Designing a minibinder against Protochlamydia 8-oxo-dGTP diphosphatase

The target is 8-oxo-dGTP diphosphatase from Protochlamydia, and the site is a surface of strands and loops that mixes hydrophobic and charged side chains. The binder is a 64-residue minibinder with three helices. All structures and binding outcomes here are computed predictions, and none has been measured in an experiment.

Target sequence: MRKMSEFFKNRPNDFFSNLRVVICFIEYKDTILFLQRSKSLIAPLKWAIPGGKVEKEESNFAALKREIFEELALKIDNREKINLINNVFVRHAFADYELILYRWITYEKPAITLNSNEHVNFIWSPFLKILNLDLIEGQLEAFKLVYENDYSFIRDYGRQ

Starting binder sequence: VEELRKRLKRILRKMGDDPIQRMLMEQVDNPRTEERLRLGIEVAKELLRELRRARGEDPDEDDD

This is the structural model for those sequences.
């Protein structure tokens, strides 16, 4: 598949969409939770970070809580442990959206219950093995933006 | 330009109800060059082929 996504730190002048997408890197020890998309969905069987579209009249964090509960049956009770790390502007072919990147460091491994309509599997992937996953377009770039300063070897490992 | 948009919409409708499909459909009428719309058509066709292949369908069923 041809790479079709561009990432921008600042909103481009010709960015005509107000669409926002939130995703959350849920971390336990040196692993991150990835979900495998259903065969019935676009980008079937590819792996992605939990998240989704921010709805009308919804804040970014409200959307994050809603999506995490919908996808994982996981309730976010402690806002202090969930950090907004970055937001970037993404262009994928003809579509533009803002991507809001959260990181949630957990100290007890969350119990995961999948929504079988959208996801068919999950994995707690070690940081060093994320390149072994068939990731949905743009997810590796998003990972690098969240973890660049904490795990600089990850940037070098995959791109030098 | 409008012919390319019509074609892109037609391909997106074939994908069925999907969160990504809805996000793409919401933006198809935004101002874009013909080059961007042609790229969008190529991307949408590949997404549809992947979807059909995963469903056990003919990935090249090009009914417009």
């Amino acid at each position: 598949m041809r790479k079709m996504s561009e990432f921008f730190k600042n909103r481009p002048n010709d960015f005509f969409s107000n669409l926002r997408v939130v995703i959350c890197f849920i971390e336990y020890k040196d692993t991150i939770l990835f979900l495998q998309r259903s065969k019935s969905l676009i980008a079937p069987l590819k792996w992605a970070i939990p998240g989704g579209k921010v709805e009308k009249e919804e804040s970014n964090f409200a959307a994050l809580k809603r999506e995490i509960f919908e996808e994982l049956a996981l309730k976010i009770d402690n806002r202090e442990k969930i950090n907004l790390i970055n937001n970037v502007f993404v262009r994928h072919a003809f579509a533009d959206y803002e991507l809001i990147l959260y990181r949630w460091i957990t100290y007890e491994k969350p119990a995961i219950t999948l929504n079988s309509n959208e996801h068919v599997n999950f994995i707690w992937s070690p940081f060093l093995k994320i390149l072994n996953l068939d990731l949905i377009e743009g997810q590796l770039e998003a990972f690098k933006l969240v973890y660049e300063n904490d795990y600089s070897f990850i940037r070098d490992y995959g791109r030098q | 330009v409008e012919e390319l948009r019509k074609r892109l919409k037609r391909i997106l409708r074939k994908m069925g109800d999907d969160p990504i499909q809805r996000m793409l459909m919401e933006q198809v009428d935004n101002p874009r060059t013909e080059e961007r719309l042609r790229l969008g058509i190529e991307v949408a066709k590949e997404l549809l082929r992947e979807l059909r292949r995963a469903r056990g369908e003919d990935p090249d069923e090009d009914d417009d």

At the start, the binder's L8, L24 and V28 gather around the target's F94, while its M15, D18, I20 and L47 meet the target's I42. The target's R2, K53, R91 and D96 supply charges nearby. Each variant is built on the best design so far, called the current lead, and compared with it. Replacements always refer to the binder.

With D18M and E42Y, predicted affinity is much lower. In the starting design, the binder's loop residue D18 hydrogen-bonds to the backbone of the target's I42, and E42 in helix 3 forms a salt bridge with the target's R2. The variant has no reliable modelled pose, so its contacts cannot explain the loss, and the starting design remains the current lead.

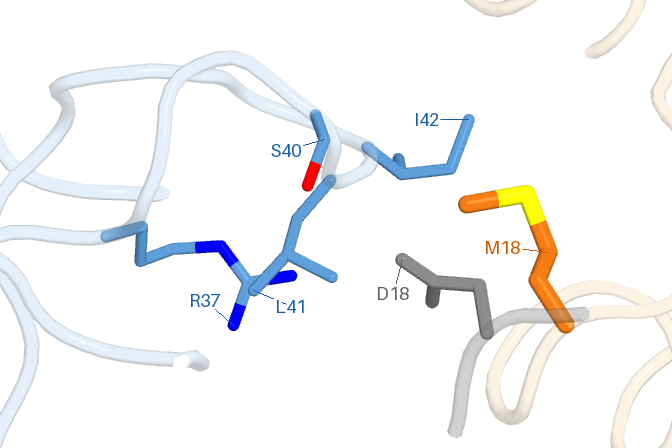
D18M beside the target's R37, S40, L41 and I42, with the old side chain in gray, the new one in orange and target residues in blue. Here and below, any dashes link polar atoms that lie close in one sampled model; the discussion ignores those that don't recur across predictions.

The variant with L24V and V28K in helix 2 is predicted to bind worse. Both original residues touch the target's F94. The smaller valine still reaches it, but lysine finds no lasting partner, and the binder's Q27 and N30 lose packing too. A charge may be a poor substitute for a hydrophobic group beside this ring. Neither replacement is kept.

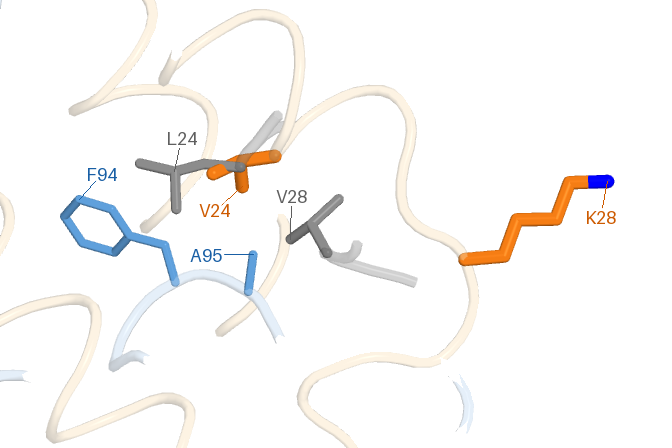
L24V and V28K with the target's F94 and A95.

E50L and A54Q, in helix 3, bring a large predicted loss. The binder's E50 only grazes the target around P44 and K46, and leucine makes no stable contact. Glutamine at 54 rests on the target's P44 as alanine did. These small differences do not explain the result, and the pair is dropped.

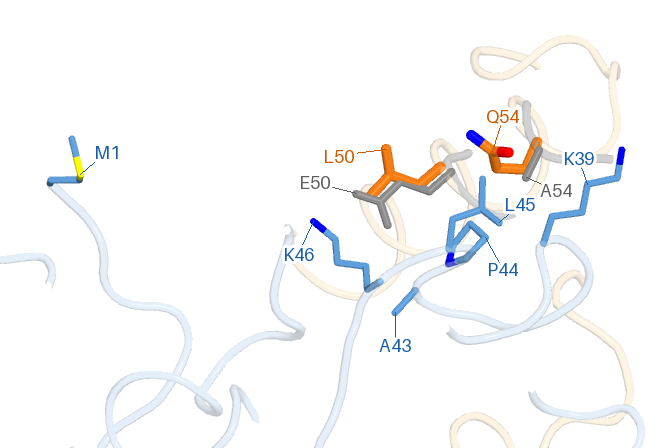
A54Q and E50L near the target's M1, A43, P44 and K46.

For R32M with V43E, predicted affinity is higher. In the binder's second loop, methionine keeps the packing on the target's F94. It gives up arginine's salt bridge to the target's D96 and backbone bond to F94, but also removes a positive charge from beside the target's R91. In helix 3, glutamate still touches the target's A93 and adds a hydrogen bond to H92. Less repulsion, the new bond or both could account for the gain. This variant becomes the current lead.

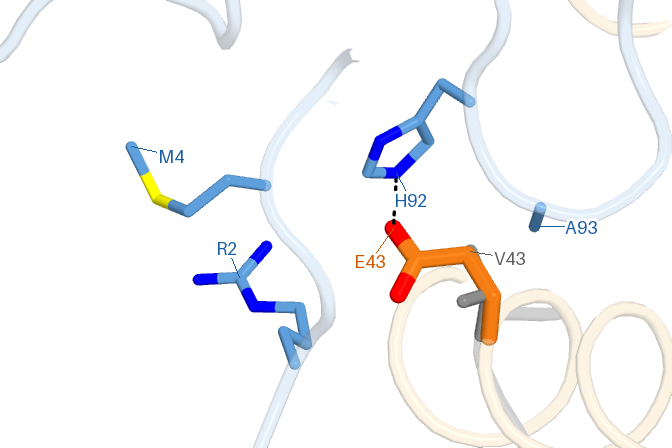
V43E with the target's R2, M4, H92 and A93.

L51K and R55W leave predicted affinity about the same. Near the end of helix 3, leucine lay against the target's S40 and L41, and arginine bonded to the S40 backbone. Now lysine makes that bond and touches the target's I42, while tryptophan packs on its K39 and S40 and bonds to the K39 backbone. The exchange appears to be even, and the current lead stays.

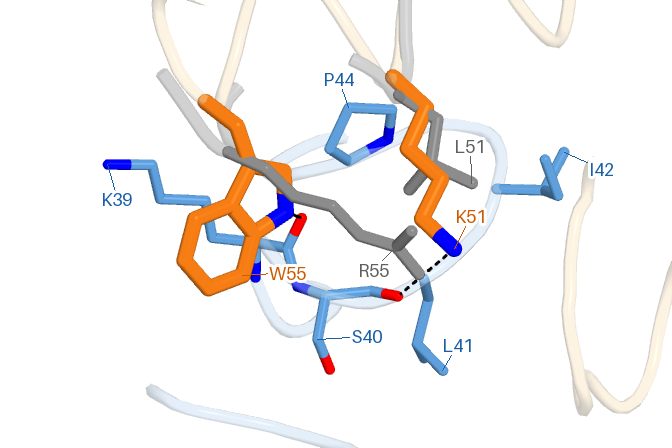
L51K and R55W along the target's K39, S40, L41, I42 and P44.

Combining D18L with V28F gives much lower predicted affinity. The binder's D18 was bonded to the target's I42 backbone, and its V28 only brushed the target's F94. No trustworthy pose emerges, so new contacts cannot be read. This is again a larger, nonpolar residue at 18, though phenylalanine could also be responsible. Both are discarded.

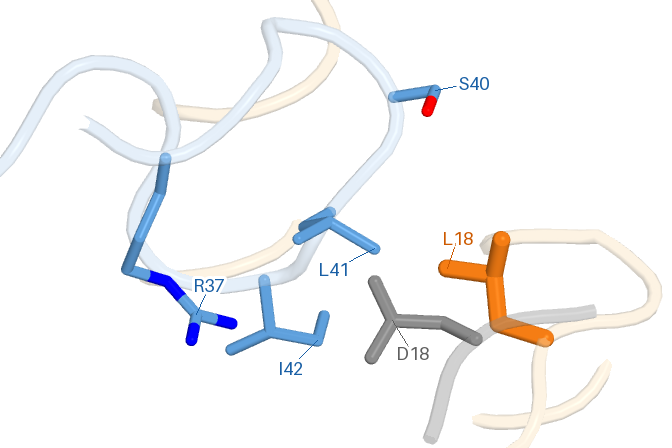
D18L beside the target's R37, S40, L41 and I42.

The R36M and L51I variant is predicted to bind far worse. In the current lead, R36 of helix 3 bonds to the backbone of the target's A93 and F94 and forms a salt bridge with its D96, despite lying near its R91. Methionine has no charge or side-chain hydrogen-bond donor and holds none of these contacts. Isoleucine at 51 stays on the target's L41, so losing arginine seems the likelier cause. The current lead is unchanged.

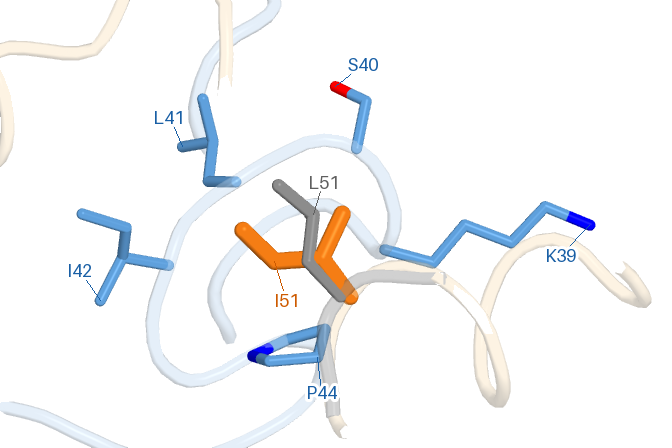
L51I with the target's K39, S40, L41, I42 and P44.

M15L together with A44Y yields a predicted gain. In helix 1, leucine packs on the target's I42 just as methionine did. In helix 3, alanine had no regular contact, whereas tyrosine reaches the target's F94, and the binder's V28 also settles against that ring. Fuller burial of F94 is a plausible reason, although neither replacement is tested alone. Both enter the current lead.

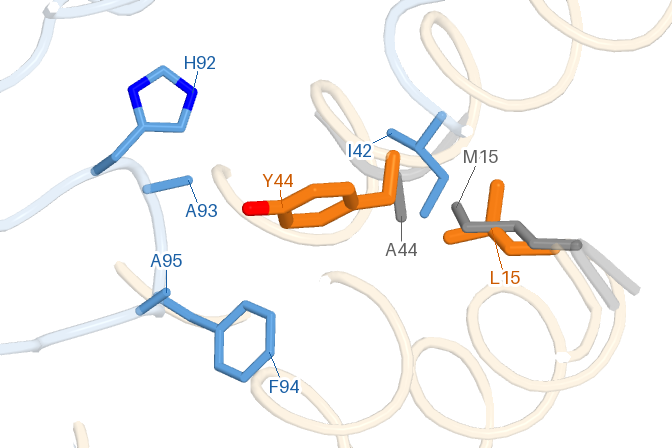
A44Y and M15L with the target's I42, H92, A93, F94 and A95.

Predicted affinity is much lower with L24Y and R36Y. Tyrosine at 24 touches the target's A95 in place of the F94 that leucine covered. Tyrosine at 36 preserves the backbone bonds to the target's A93 and F94, but cannot form arginine's salt bridge to D96. As with R36M, the missing charge may matter, here alongside poorer cover of F94. The variant is set aside.

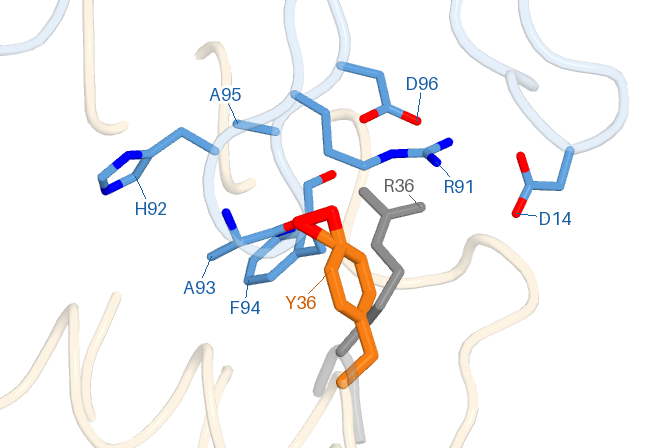
R36Y among the target's R91, H92, A93, F94, A95 and D96.

Q21L and L51H produce a predicted loss. Leucine at 21, in helix 2, packs on the target's I42, which glutamine hardly reached. Histidine at 51, however, loses leucine's hold on the target's S40 and L41, and the binder's L12 and Q27 also lose packing. The added contact may not cover these losses, and neither replacement is carried forward.

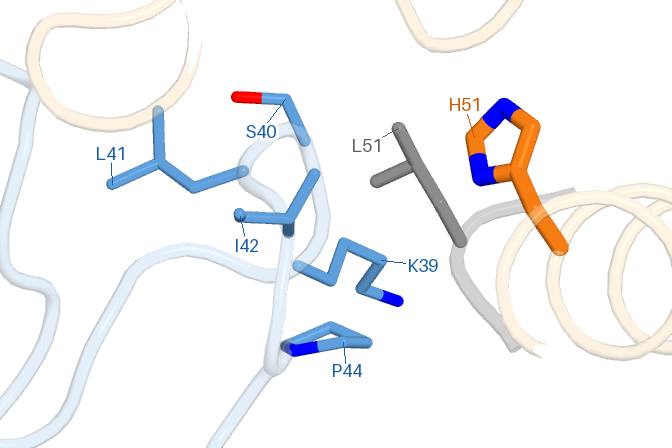
L51H near the target's K39, S40, L41, I42 and P44.

With P19L and Q27H in helix 2, the binder is predicted to bind much worse. Histidine keeps glutamine's contacts with the target's S17, A95 and D96 and even adds some. Proline scarcely touched the target, and leucine makes no lasting contact, but the neighboring binder residue D18 lets go of the target's I42. Proline's rigidity may help shape this turn. The current lead stands.

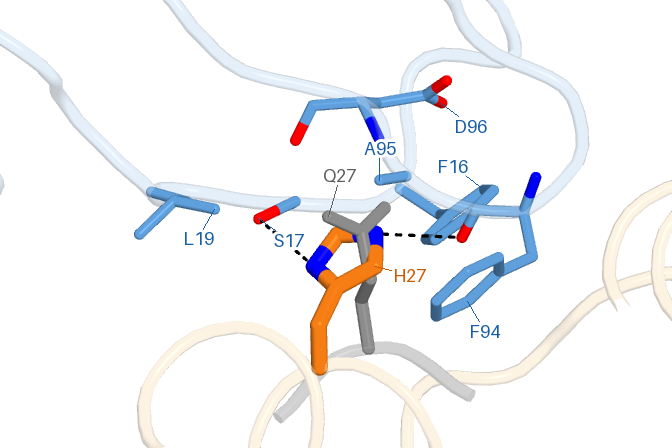
Q27H with the target's F16, S17, L19, F94, A95 and D96.

L47D and E50I make essentially no difference to predicted affinity. Leucine at 47 had only slight contact with the target's I42, while aspartate packs there and forms a salt bridge with the target's R2. Isoleucine at 50 stays on the target's P44 but forfeits glutamate's salt bridge to K46. The gained and lost charge pairs may cancel, and the variant is not adopted.

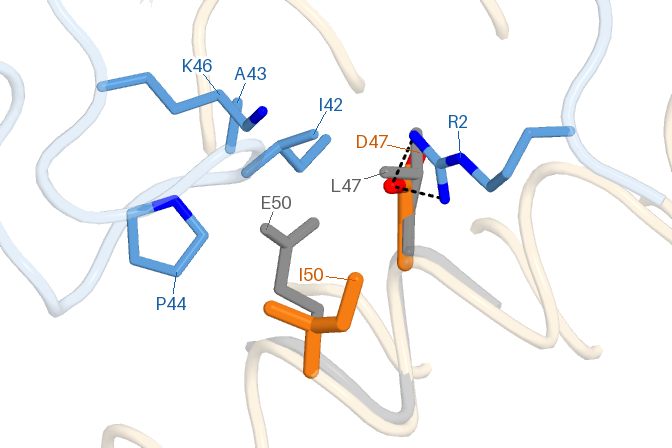
E50I and L47D with the target's R2, I42, A43, P44 and K46.

A large predicted loss follows Q27R and A54F. Arginine keeps glutamine's bond to the target's D96 backbone but shifts from its S17 to its L19. Phenylalanine extends alanine's contact with the target's P44 to K39 and L45, while the binder's N30, L39 and E50 lose packing. The bulkier side chains may unseat their neighbors, so added contact need not mean a better fit. Both are dropped.

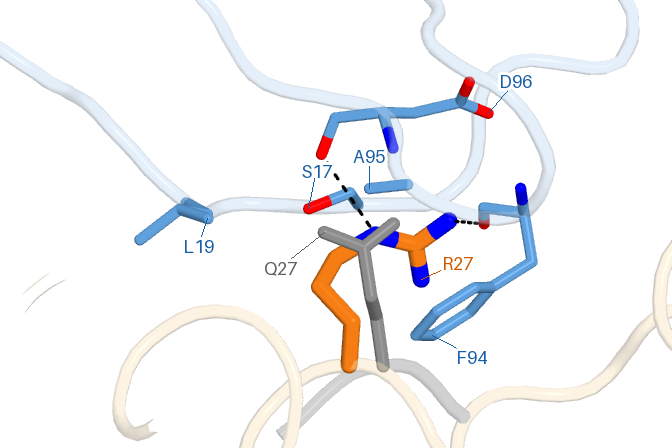
Q27R with the target's S17, L19, F94, A95 and D96.

The variant carrying L24N and E50K has far lower predicted affinity. Asparagine still touches the target's F94, but puts a polar amide where leucine was, and the binder's L12 and V28 leave the ring. Lysine at 50 loses glutamate's contacts with the target's P44 and K46, plausibly through repulsion by K46. Either could be costly, and the current lead is retained.

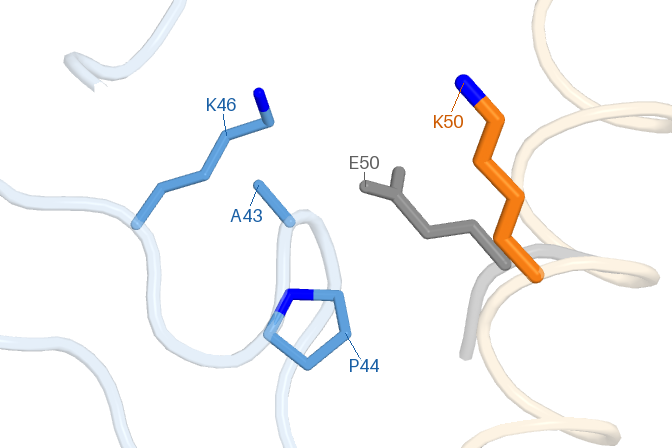
E50K near the target's A43, P44 and K46.

D18Y with Y44T is predicted to bind much worse. Tyrosine at 18 loses aspartate's packing and backbone bond at the target's I42. Threonine at 44 hardly reaches the target's F94, which the tyrosine there had covered. The variant thus appears to weaken both hydrophobic patches at once, and it is not kept.

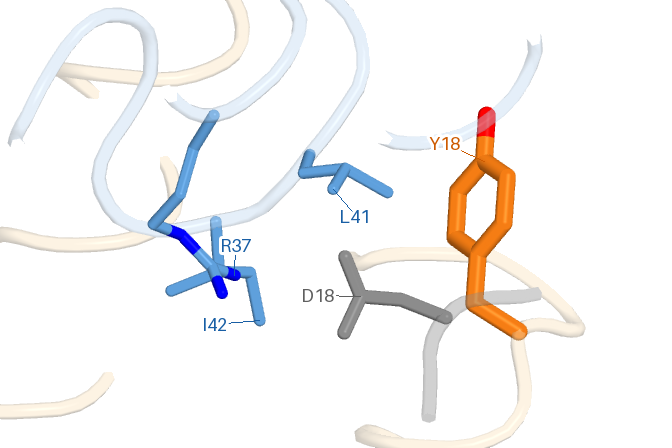
D18Y beside the target's R37, L41 and I42.

For M32V and L47E, the result is a predicted gain. Valine only skims the target's F94, where methionine packed. Glutamate turns leucine's marginal contact into packing on the target's I42, a salt bridge with its R2 and a bond to its A43 backbone. The binder's E43 and R36 also gain bonds to the target's backbone. An acid long enough to reach both R2 and A43 is an attractive explanation, though valine may contribute. This variant becomes the current lead.

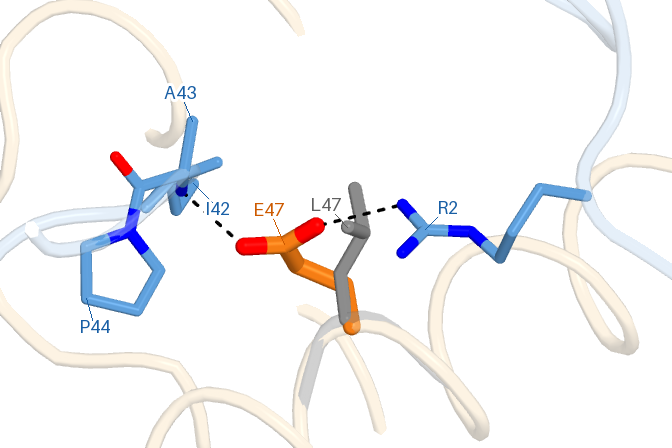
L47E with the target's R2, I42, A43 and P44.

D18G and L51M leave predicted affinity roughly level. Glycine gives up aspartate's contacts with the target's L41 and I42, plus a salt bridge to R37. Methionine at 51 keeps leucine's packing on the target's L41 and P44 and trades S40 for I42. Unless methionine compensates, this suggests that earlier losses involving position 18 reflect added bulk or the accompanying replacements more than aspartate's missing contacts. The current lead stays.

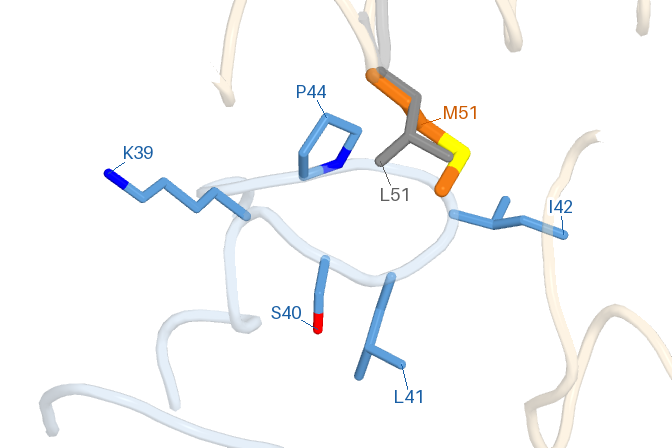
L51M with the target's K39, S40, L41, I42 and P44.

The best design overall is the current lead, which differs from the start by M15L, R32V, V43E, A44Y and L47E. It is predicted to bind far better than the starting design, and its interface is modelled with confidence.

Final binder sequence: VEELRKRLKRILRKLGDDPIQRMLMEQVDNPVTEERLRLGIEEYKEELRELRRARGEDPDEDDD

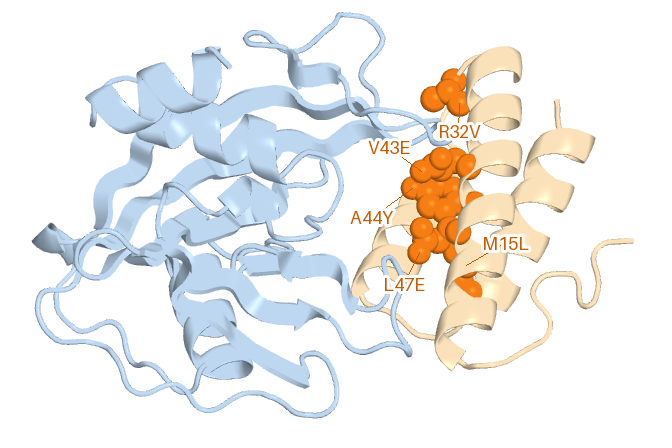
The whole final complex, with the target in pale blue, the binder in pale orange and side chains that differ from the start as orange spheres.

Because replacements come in pairs, the preferences at single positions are inferences. The predictions favor hydrophobic cover of the target's F94 by the binder's L8, L24 and Y44, and of the target's I42 by the binder's L15 and I20. They favor arginine at binder position 36, bonding to the target's A93 to A95 backbone and pairing with D96, with an uncharged residue at 32. They also favor glutamates at binder positions 43 and 47, facing the target's R2, with E50 joining them in the final design. The binder's P19, Q27 and A54 are best left in place, while position 51 accepts leucine and appears to tolerate flexible methionine or lysine.

The predictions argue against bulky residues at binder positions 18 and 54, replacing the leucine at 24 or the arginine at 36, shrinking the tyrosine at 44, and putting lysine at 28 or 50. Overall, they favor a binder that encloses the target's two hydrophobic patches and presents acids to its basic amino terminus.